The target is the Holliday junction resolvase RecU from a Lachnospiraceae bacterium; the chain shown may be one domain of it.

Target sequence: MLNSETEPGSAFSEKKEGDIMDYSYNNCANRAQGQYFEEIIARSLEYYLEKGWASIEKTPEPMKTIKNNGDGTFQAVFTKKAQPDYKGVLSGGQAIIFEAKYTEKDRIYQNVVTKEQETYLERYASLNARCFIMVCLQGSGFYRVPWTVWKGMKEAFGHKYMTRINLEHYKVPRKSIVHLLDGLELFDCS

Starting binder, a minibinder: SSKEEYIERKLKKIEEHIKKAEELIKKLKKSKDSKEKSLLIFQIILAINLIEDLLELVEEFWKEMQ

Folding the sequences together gives this model.
């Protein structure tokens, strides 16, 4: 279990003189979210790989050949991606698949996961893979929503979106990385 | 070692963010629009937050190598 309770600024870390950043806000230092969302996810995955805890990769974007140049090279375009963004294996062998969604709104709608993505998530879930939606609400944080909760959103919360309050139970720590594996048992083969 | 390669990649990323912050500071010094200034300051804060995060990871892995 990762320890996320480090608090470096207990003395209200008085603003550093001459610093062009306003570091009086520890929350500001931890909220650089929207413009680097995929970079932060990638850092978490690299961290877990280096620790030997998981091997998770962003799924390749499919390509369609539009011209064969005749010399062993091709002209190609990327096609619409139907698979969830990330797939891999946890230590102990359990498959993991998740979609990552960012929003500037104060809520996230169920339909940001497409029907094509839902089909893949359901298939992996039926094989007992670890499946979830990784949500970033700008200015609020990162949330790991189990797929079962996401697909049952209307029944659980009364509407086809989740607000910050609805998401709060699923919050994961964000320090130097997003701790998207926190609370998962890496050897759980249920 | 793989930890040394990890650290080197993070240090390279830090250099990239430093260059970006320097470019943003130059733009901020020339800006005369209040809204543009606010956006530039936010972008500089983002770059510095990313540098701080990367340095924490570098420090963690250096400690593990000792």
């Amino acid at each position: 279990m990762l320890n996320s309770e480090t608090e470096p600024g207990s003395a209200f870390s008085e603003k550093k003189e001459g610093d062009i950043m306003d570091y009086s806000y520890n929350n500001c230092a931890n909220r650089a979210q929207g413009q680097y969302f995929e970079e932060i996810i990638a850092r978490s995955l690299e961290y877990y790989l280096e620790k030997g805890w998981a091997s998770i990769e962003k799924t390749p974007e499919p390509m369609k050949t539009i011209k064969n140049n005749g010399d062993g090279t091709f002209q190609a375009v990327f096609t619409k991606k139907a698979q969830p963004d990330y797939k891999g294996v946890l230590s102990g062998g359990q498959a993991i698949i998740f979609e990552a969604k960012y929003t500037e709104k104060d809520r996230i709608y169920q339909n940001v996961v497409t029907k094509e993505q839902e089909t893949y998530l359901e298939r992996y879930a039926s094989l007992n893979a670890r499946c979830f939606i990784m949500v970033c609400l700008q200015g609020s944080g990162f949330y790991r929503v189990p797929w079962t909760v996401w697909k049952g959103m209307k029944e659980a919360f009364g509407h086809k979106y989740m607000t910050r309050i609805n998401l709060e139970h699923y919050k994961v720590p964000r320090k130097s990385i997003v701790h998207l594996l926190d609370g998962l048992e890496l050897f759980d083969c249920s | 070692s793989s930890k040394e390669e990890y650290i080197e990649r993070k240090l390279k990323k830090i250099e990239e963010h430093i260059k970006k912050a320097e470019e943003l500071i130059k733009k901020l010094k020339k800006s005369k629009d209040s809204k543009e200034k606010s956006l530039l300051i936010f972008q500089i804060i983002l770059a510095i937050n990313l540098i701080e995060d990367l340095l924490e990871l570098v420090e963690e892995f250096w400690k593990e190598m000792q």

Every structure and every effect described here is computed, not measured: the complexes are predicted, and each design is judged on its modelled binding interface.

## Trial 1: Phe42→Leu

Position 42 lies in the binder's second helix. In the starting design, which is the first current lead, Phe42 has no lasting contact with the target. The replacement exchanges its aromatic ring for a smaller, aliphatic side chain.

The mutant is far more likely to bind, by the model, and becomes the current lead. Leu42 now rests against the target's Ala29 and Gln33. Other binder residues gain contacts too: Arg9 forms a salt bridge with the target's Glu46, Ser38 meets Tyr25, and Leu46 reaches Gln33. A likely reason is that a nonpolar side chain now sits against Ala29, though the gains elsewhere may matter as much.

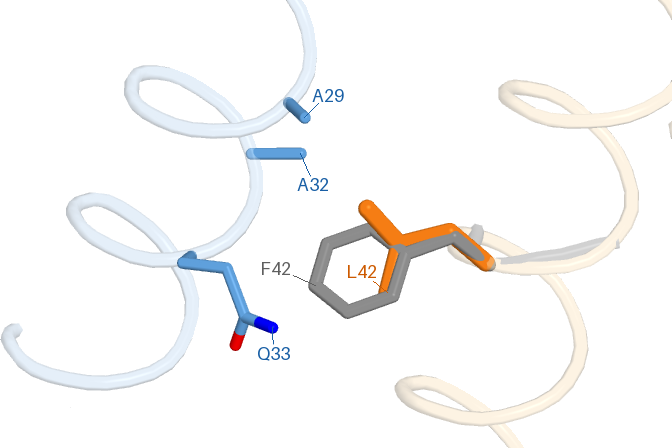
Phe42→Leu, with the old side chain in gray, the new one in orange and the target's Ala29, Ala32 and Gln33 in blue; the old binder is laid onto the new pose. Throughout, dashed lines are the polar contacts of just the one model drawn; the discussion ignores those that don't recur across predictions.

## Trial 2: Lys10→Thr + Leu50→Asn

This mutant changes both binder helices. In helix 1, Lys10 forms a salt bridge with the target's Glu46. In helix 2, Leu50 lies against the target's Tyr36 and Glu39. Both replacements are polar and uncharged.

Predicted affinity is higher, and the double mutant becomes the current lead. Thr10 has no steady contact with the target, but the binder's Lys13 takes up a salt bridge with Glu46. Asn50 still touches Tyr36 and adds hydrogen bonds to the target's Glu39 and Arg43. Asparagine can probably satisfy these charged neighbors in a way leucine cannot. Since the two edits arrive together, neither can be given the credit yet.

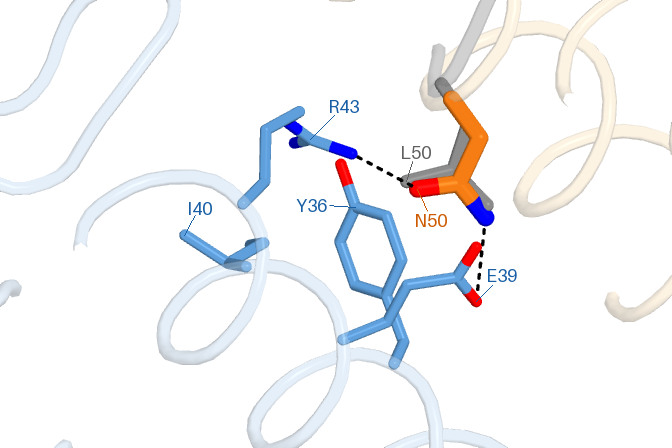
Leu50→Asn, shown with the target's Tyr36, Glu39, Ile40 and Arg43.

## Trial 3: Asn50→Leu

Here position 50 alone returns to leucine, while Thr10 stays. The residue being replaced, Asn50, touches the target's Tyr36 and hydrogen-bonds to its Glu39 and Arg43.

The replacement is expected to hurt, so the current lead keeps Asn50. Leu50 lies against Tyr36 and Glu39 but makes neither hydrogen bond. Around it, the binder's Asp53 loses its contact and salt bridge with the target's Arg43, Leu57 also loses touch with Arg43, and the binder's Lys13 ends up close to that arginine, like charge facing like. This trial isolates position 50: with Thr10 in place, the model prefers asparagine to leucine, plausibly because polar, charged neighbors suit a polar side chain.

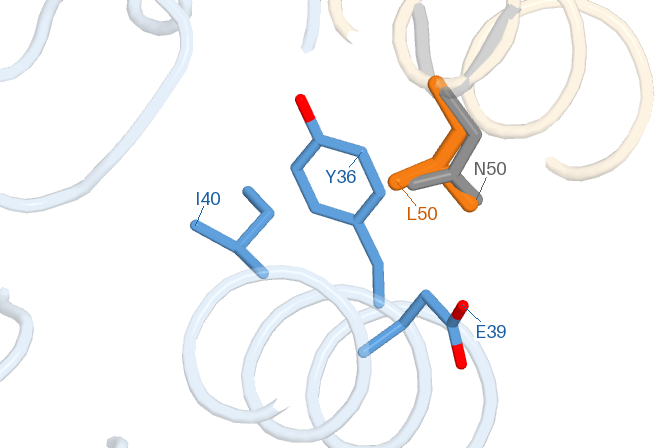
Asn50→Leu, shown with the target's Tyr36, Glu39 and Ile40, the old binder laid onto the new pose.

## Trial 4: Leu42→Tyr

Position 42 is tested again, this time with a large aromatic residue that carries a hydroxyl group. In the current lead, Leu42 rests against the target's Ala29.

The model sees essentially no difference, and the current lead stays as it is. Tyr42 makes only slight contact with the target's Ala29 and Gln33. The contacts do not explain why this costs nothing, and the result warns against reading Trial 1 as a simple rule that aromatic rings are too big for this position.

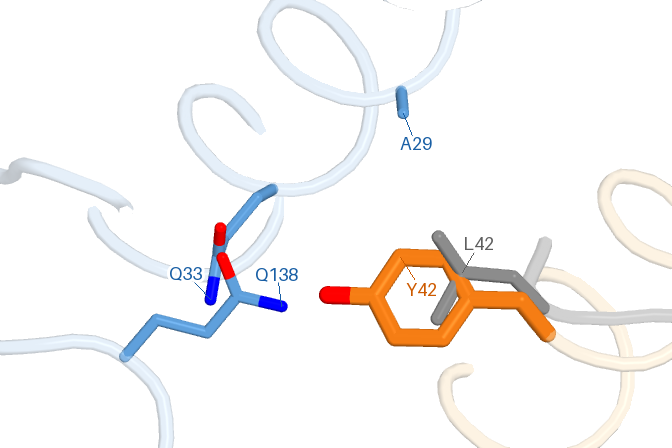
Leu42→Tyr, shown with the target's Ala29, Gln33 and Gln138.

## Trial 5: Leu54→Tyr

Leu54, in helix 2, lies against the target's Arg43. The replacement brings an aromatic ring and a hydroxyl group.

This mutant is more likely to bind, by the model, and it becomes the current lead. Tyr54 keeps the contact with Arg43, adds one with the target's Glu39, and hydrogen-bonds to that same glutamate. The likely advantage is that tyrosine combines a broad nonpolar surface with a polar group, where leucine offers only the first.

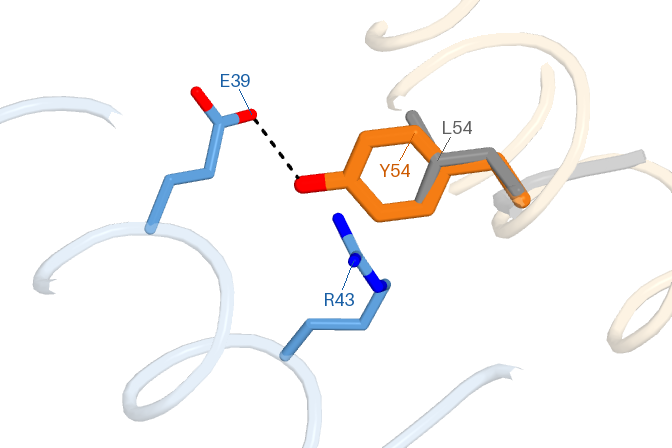
Leu54→Tyr, shown with the target's Glu39 and Arg43.

## Trial 6: Tyr54→His + Glu56→Gln

Both edits fall in helix 2. Tyr54 has the contacts just described, with the target's Glu39 and Arg43. Glu56 hydrogen-bonds to Ser176, in a target loop. Histidine is a smaller ring than tyrosine, and glutamine is the uncharged counterpart of glutamate.

Predicted affinity is far lower, so neither replacement is kept. His54 still touches Arg43 but no longer Glu39, and Gln56 has only a faint contact with Ser176. The binder's His17, in helix 1, also loses its hydrogen bond to Glu39. Losing these polar links to Glu39 may account for much of the drop, but this trial cannot separate the two edits.

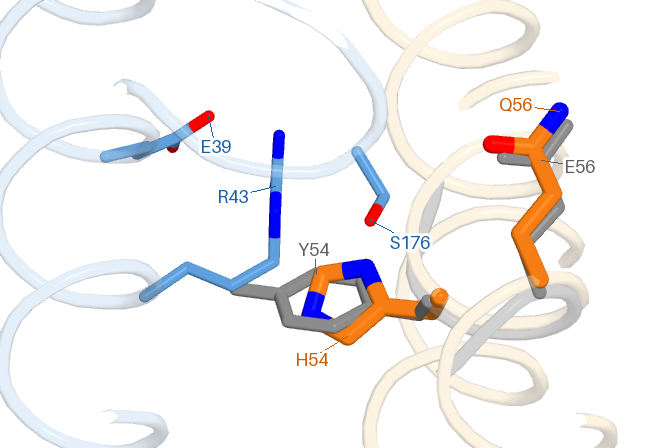
Tyr54→His + Glu56→Gln, shown with the target's Glu39, Arg43 and Ser176.

## Trial 7: Asp53→Gln

Asp53, in helix 2, forms salt bridges with two target arginines, Arg43 and Arg174, and also touches Arg43 and Ser176. Glutamine is longer and has no charge.

The prediction is level with the current lead, which therefore keeps Asp53. Gln53 hydrogen-bonds to the target's Tyr36, Arg43 and Arg174 and still touches Arg43 and Ser176, while its backbone hydrogen-bonds to Ser176. The new hydrogen bonds probably make up for the lost charge pairing.

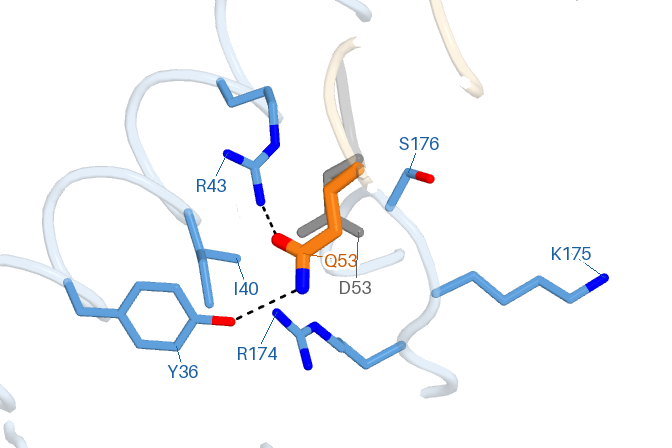
Asp53→Gln, shown with the target's Tyr36, Ile40, Arg43, Arg174, Lys175 and Ser176.

## Trial 8: Lys35→Leu + Leu57→Met

Lys35, in helix 2, forms a salt bridge with the target's Asp22. Farther along the same helix, Leu57 rests against the target's Arg43, Tyr47, Ser176 and Ile177. The first replacement removes a charge; the second swaps a branched nonpolar side chain for a longer, more flexible one.

The double mutant is far less likely to bind, by the model, and the current lead stands. Leu35 moves to a contact with the target's Met21, giving up the salt bridge. Met57 keeps Arg43, Tyr47 and Ile177 but loses Ser176, and the binder's Glu56 loses its hydrogen bond to Ser176. The lost charge pair and the looser hold on the loop could both contribute; their shares are unknown.

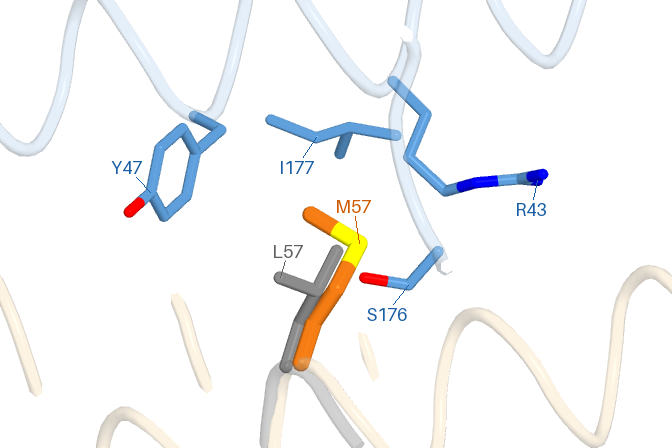
The Leu57→Met part of this mutant, shown with the target's Arg43, Tyr47, Ser176 and Ile177.

## Trial 9: Leu46→Met

Leu46, in helix 2, lies against the target's Ala32, Gln33 and Tyr36. Methionine is also nonpolar and similar in size.

No real change is predicted, and Leu46 remains in the current lead. Met46 touches the same three target residues, which fits the idea that either nonpolar side chain will serve here.

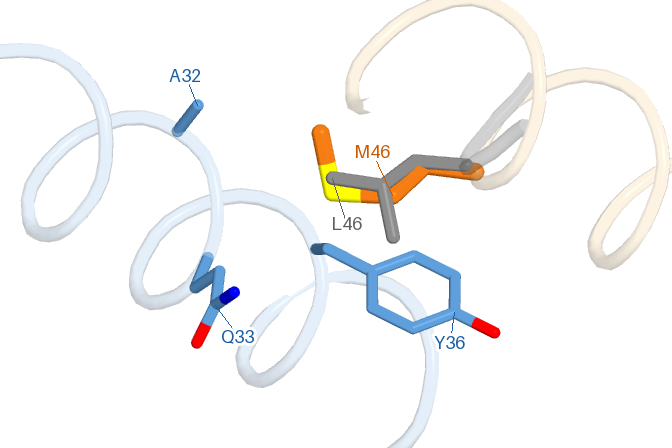
Leu46→Met, shown with the target's Ala32, Gln33 and Tyr36.

## Trial 10: Arg9→Tyr + Asn50→Val

Arg9, in helix 1, forms a salt bridge with the target's Glu46. Asn50, in helix 2, touches Tyr36 and hydrogen-bonds to Glu39 and Arg43. The pair of replacements takes away a positive charge and a polar side chain.

This mutant is expected to hurt binding badly, and it is set aside. Tyr9 hydrogen-bonds to Glu46 and lies against it, but without a charge to pair. Val50 touches Tyr36 and Glu39 with no hydrogen bonds. Three binder residues also lose ground: Tyr6 its contact with Glu46, His17 its hydrogen bond to Glu39, and Tyr54 its contact with Glu39. Val50 probably shares the weakness of Leu50 in Trial 3, being nonpolar among charged residues, but the part played by Tyr9 is not isolated.

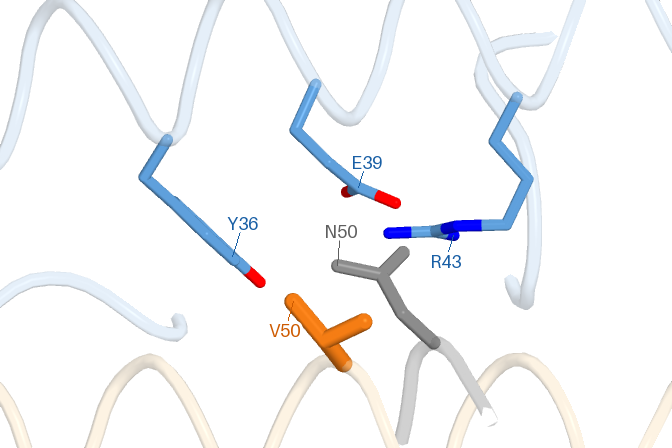
The Asn50→Val part of this mutant, shown with the target's Tyr36, Glu39 and Arg43.

## Trial 11: Ser38→Ala + Glu56→Gln

Ser38 touches the target's Tyr25, and Glu56 hydrogen-bonds to its Ser176. Both binder residues are in helix 2. Alanine removes a hydroxyl group; glutamine removes a charge.

Predicted affinity holds steady, so the current lead is unchanged. Ala38 makes only slight contact with Tyr25, and the binder's Leu46 loses Gln33, while Gln56 keeps the hydrogen bond to Ser176. Serine is neutral, so glutamate's charge is probably not essential opposite it. The result also shifts suspicion for Trial 6 toward His54, without proving it.

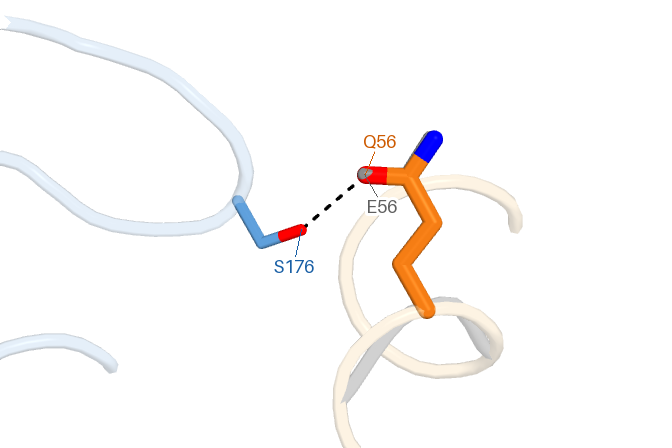
The Glu56→Gln part of this mutant, shown with the target's Ser176, the old binder laid onto the new pose.

## Trial 12: Glu56→His

Position 56 is now changed alone. Glu56 still hydrogen-bonds to the target's Ser176, and histidine puts a ring in its place.

Again the model finds the mutant about equal to the current lead, which keeps Glu56. His56 has only a marginal contact with Ser176 and no hydrogen bond. That single bond therefore seems to carry little weight in the prediction.

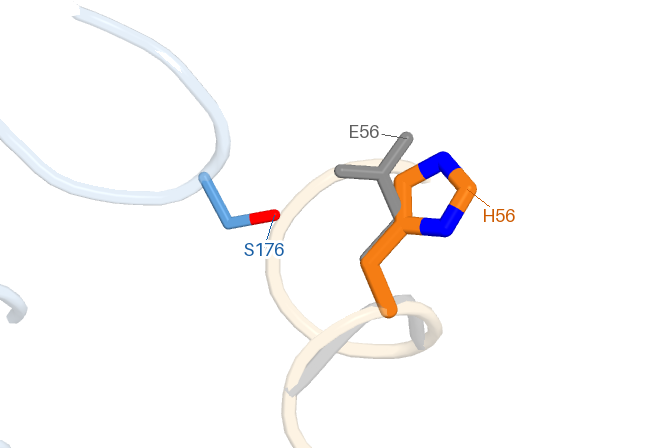
Glu56→His, shown with the target's Ser176, the old binder laid onto the new pose.

## Trial 13: Leu42→Thr + Leu57→Met

Leu42 rests against the target's Ala29 and Gln33, and Leu57 against Arg43, Tyr47, Ser176 and Ile177. Threonine is smaller and more polar than leucine; methionine is tried at position 57 with a new partner.

The mutant is much less likely to bind, by the model, and the current lead stays. Thr42 keeps only a slight contact with Gln33. Met57 again loses Ser176 while holding the other three, and the binder's Glu56 trades its hydrogen bond to Ser176 for simple contact. Reduced nonpolar contact at both positions is a plausible cause, though the edits cannot be told apart.

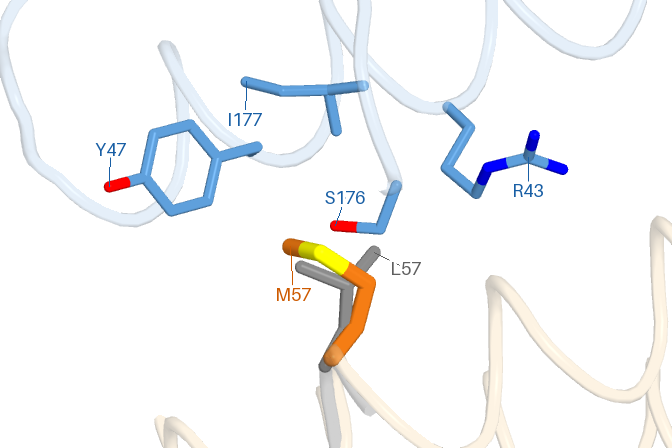
The Leu57→Met part of this mutant, shown with the target's Arg43, Tyr47, Ser176 and Ile177.

## Trial 14: Lys35→Gln

Lys35, which forms a salt bridge with the target's Asp22, is replaced alone, by a polar residue without charge.

The outcome is a draw, and Lys35 is retained. Gln35 touches the target's Met21 and Asp22, and its side chain hydrogen-bonds to Asp22, including that residue's backbone. Hydrogen bonding probably stands in for the salt bridge, so a positive charge does not look essential here.

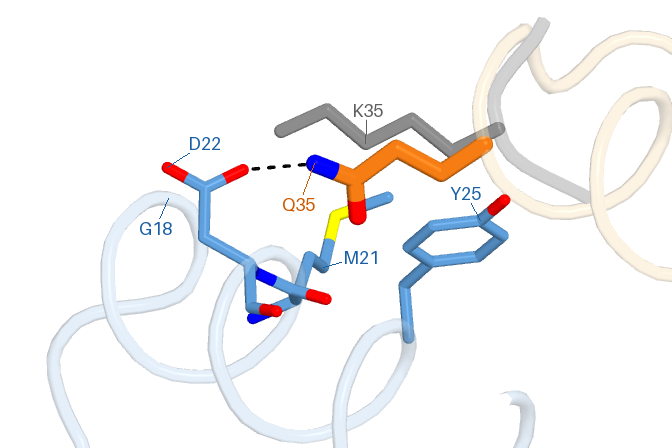
Lys35→Gln, shown with the target's Gly18, Met21, Asp22 and Tyr25.

## Trial 15: Asp53→Pro

Asp53 touches the target's Arg43 and Ser176 and forms salt bridges with Arg43 and Arg174. Proline has no charge, and it often disturbs helices, which is where this position lies.

Even so, the prediction barely moves, and the current lead keeps Asp53. Pro53 still touches Arg43 and Ser176 but loses both salt bridges, and the binder's Asn50 loses its hydrogen bond to Glu39. The contacts do not explain why these losses go unpunished.

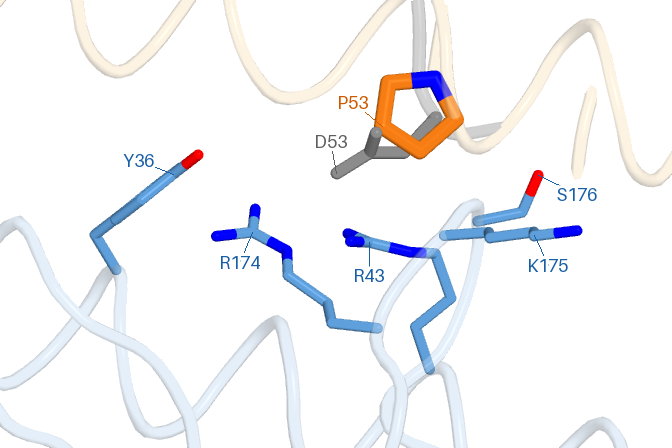
Asp53→Pro, shown with the target's Tyr36, Arg43, Arg174, Lys175 and Ser176.

## Trial 16: Leu57→Met + Glu60→Trp

Leu57 has the same four target neighbors as before. Glu60, also in helix 2, touches and hydrogen-bonds to the target's Tyr47 and forms a salt bridge with its Lys51. Tryptophan replaces that negative charge with a large aromatic surface.

Predicted affinity falls steeply, and neither edit is carried forward. Met57 this time keeps all four contacts. Trp60 lies against Tyr47 and Lys51 but has lost the hydrogen bond and the salt bridge, while the binder's Asp53 gains a hydrogen bond to Tyr36. The missing negative charge beside Lys51 is a likely contributor, though Met57 may also play a part.

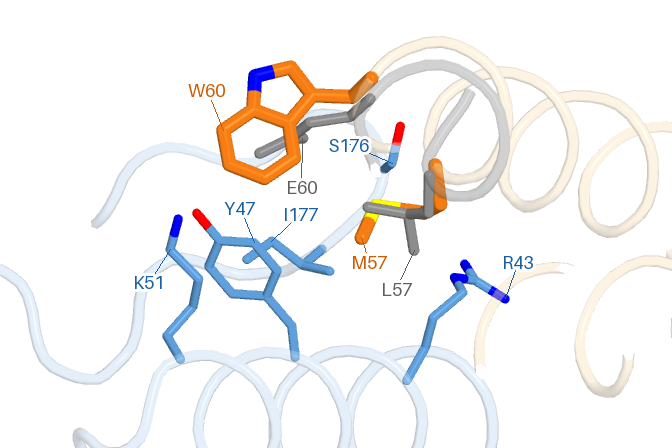
Leu57→Met + Glu60→Trp, shown with the target's Arg43, Tyr47, Lys51, Ser176 and Ile177.

## The final design

The best design overall is the mutant from Trial 5. It carries Lys10→Thr, Phe42→Leu, Leu50→Asn and Leu54→Tyr, and by the model it is far more likely to bind than the starting design.

Final binder: SSKEEYIERTLKKIEEHIKKAEELIKKLKKSKDSKEKSLLILQIILAINNIEDYLELVEEFWKEMQ

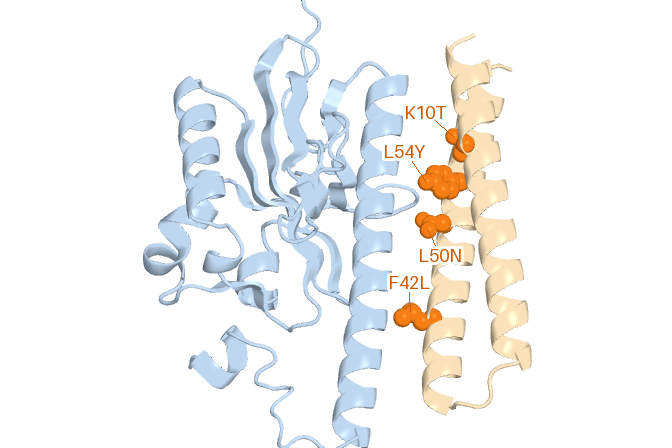
The whole final complex, with the target in pale blue, the binder in pale orange and the side chains that differ from the start as orange spheres.

## What this target wants from a binder

The predictions favor a second helix that alternates nonpolar and polar contacts. Toward the target's Ala29, Ala32, Gln33 and Tyr36, positions 42 and 46 suit nonpolar side chains: leucine or methionine at 46, and leucine at 42, where tyrosine also does as well but phenylalanine does far worse in the starting design.

Around the target's Glu39 and Arg43, the predictions favor side chains that can hydrogen-bond. Asparagine at 50 is preferred to leucine, and valine appears only in a mutant that fares badly. Tyrosine at 54 is preferred to leucine; histidine there is doubtful, having been tried only alongside another edit.

Near Tyr47 and the 174–177 loop, leucine at 57 is the cautious choice. Methionine is part of a steep predicted loss each time it appears, but never alone. Glutamate at 60 suits Lys51, and tryptophan is a risk with the same caveat.

Some positions are forgiving. Position 53 accepts aspartate, glutamine or even proline, and 56 accepts glutamate, glutamine or histidine. At 35, lysine and glutamine do equally well beside Asp22, while leucine is suspect. In helix 1, keeping Arg9 near Glu46 is prudent, although its replacement was never tested by itself.

Above all, the predictions advise against placing purely nonpolar side chains where the target presents Glu39 and Arg43, unless they bring a polar group as tyrosine does.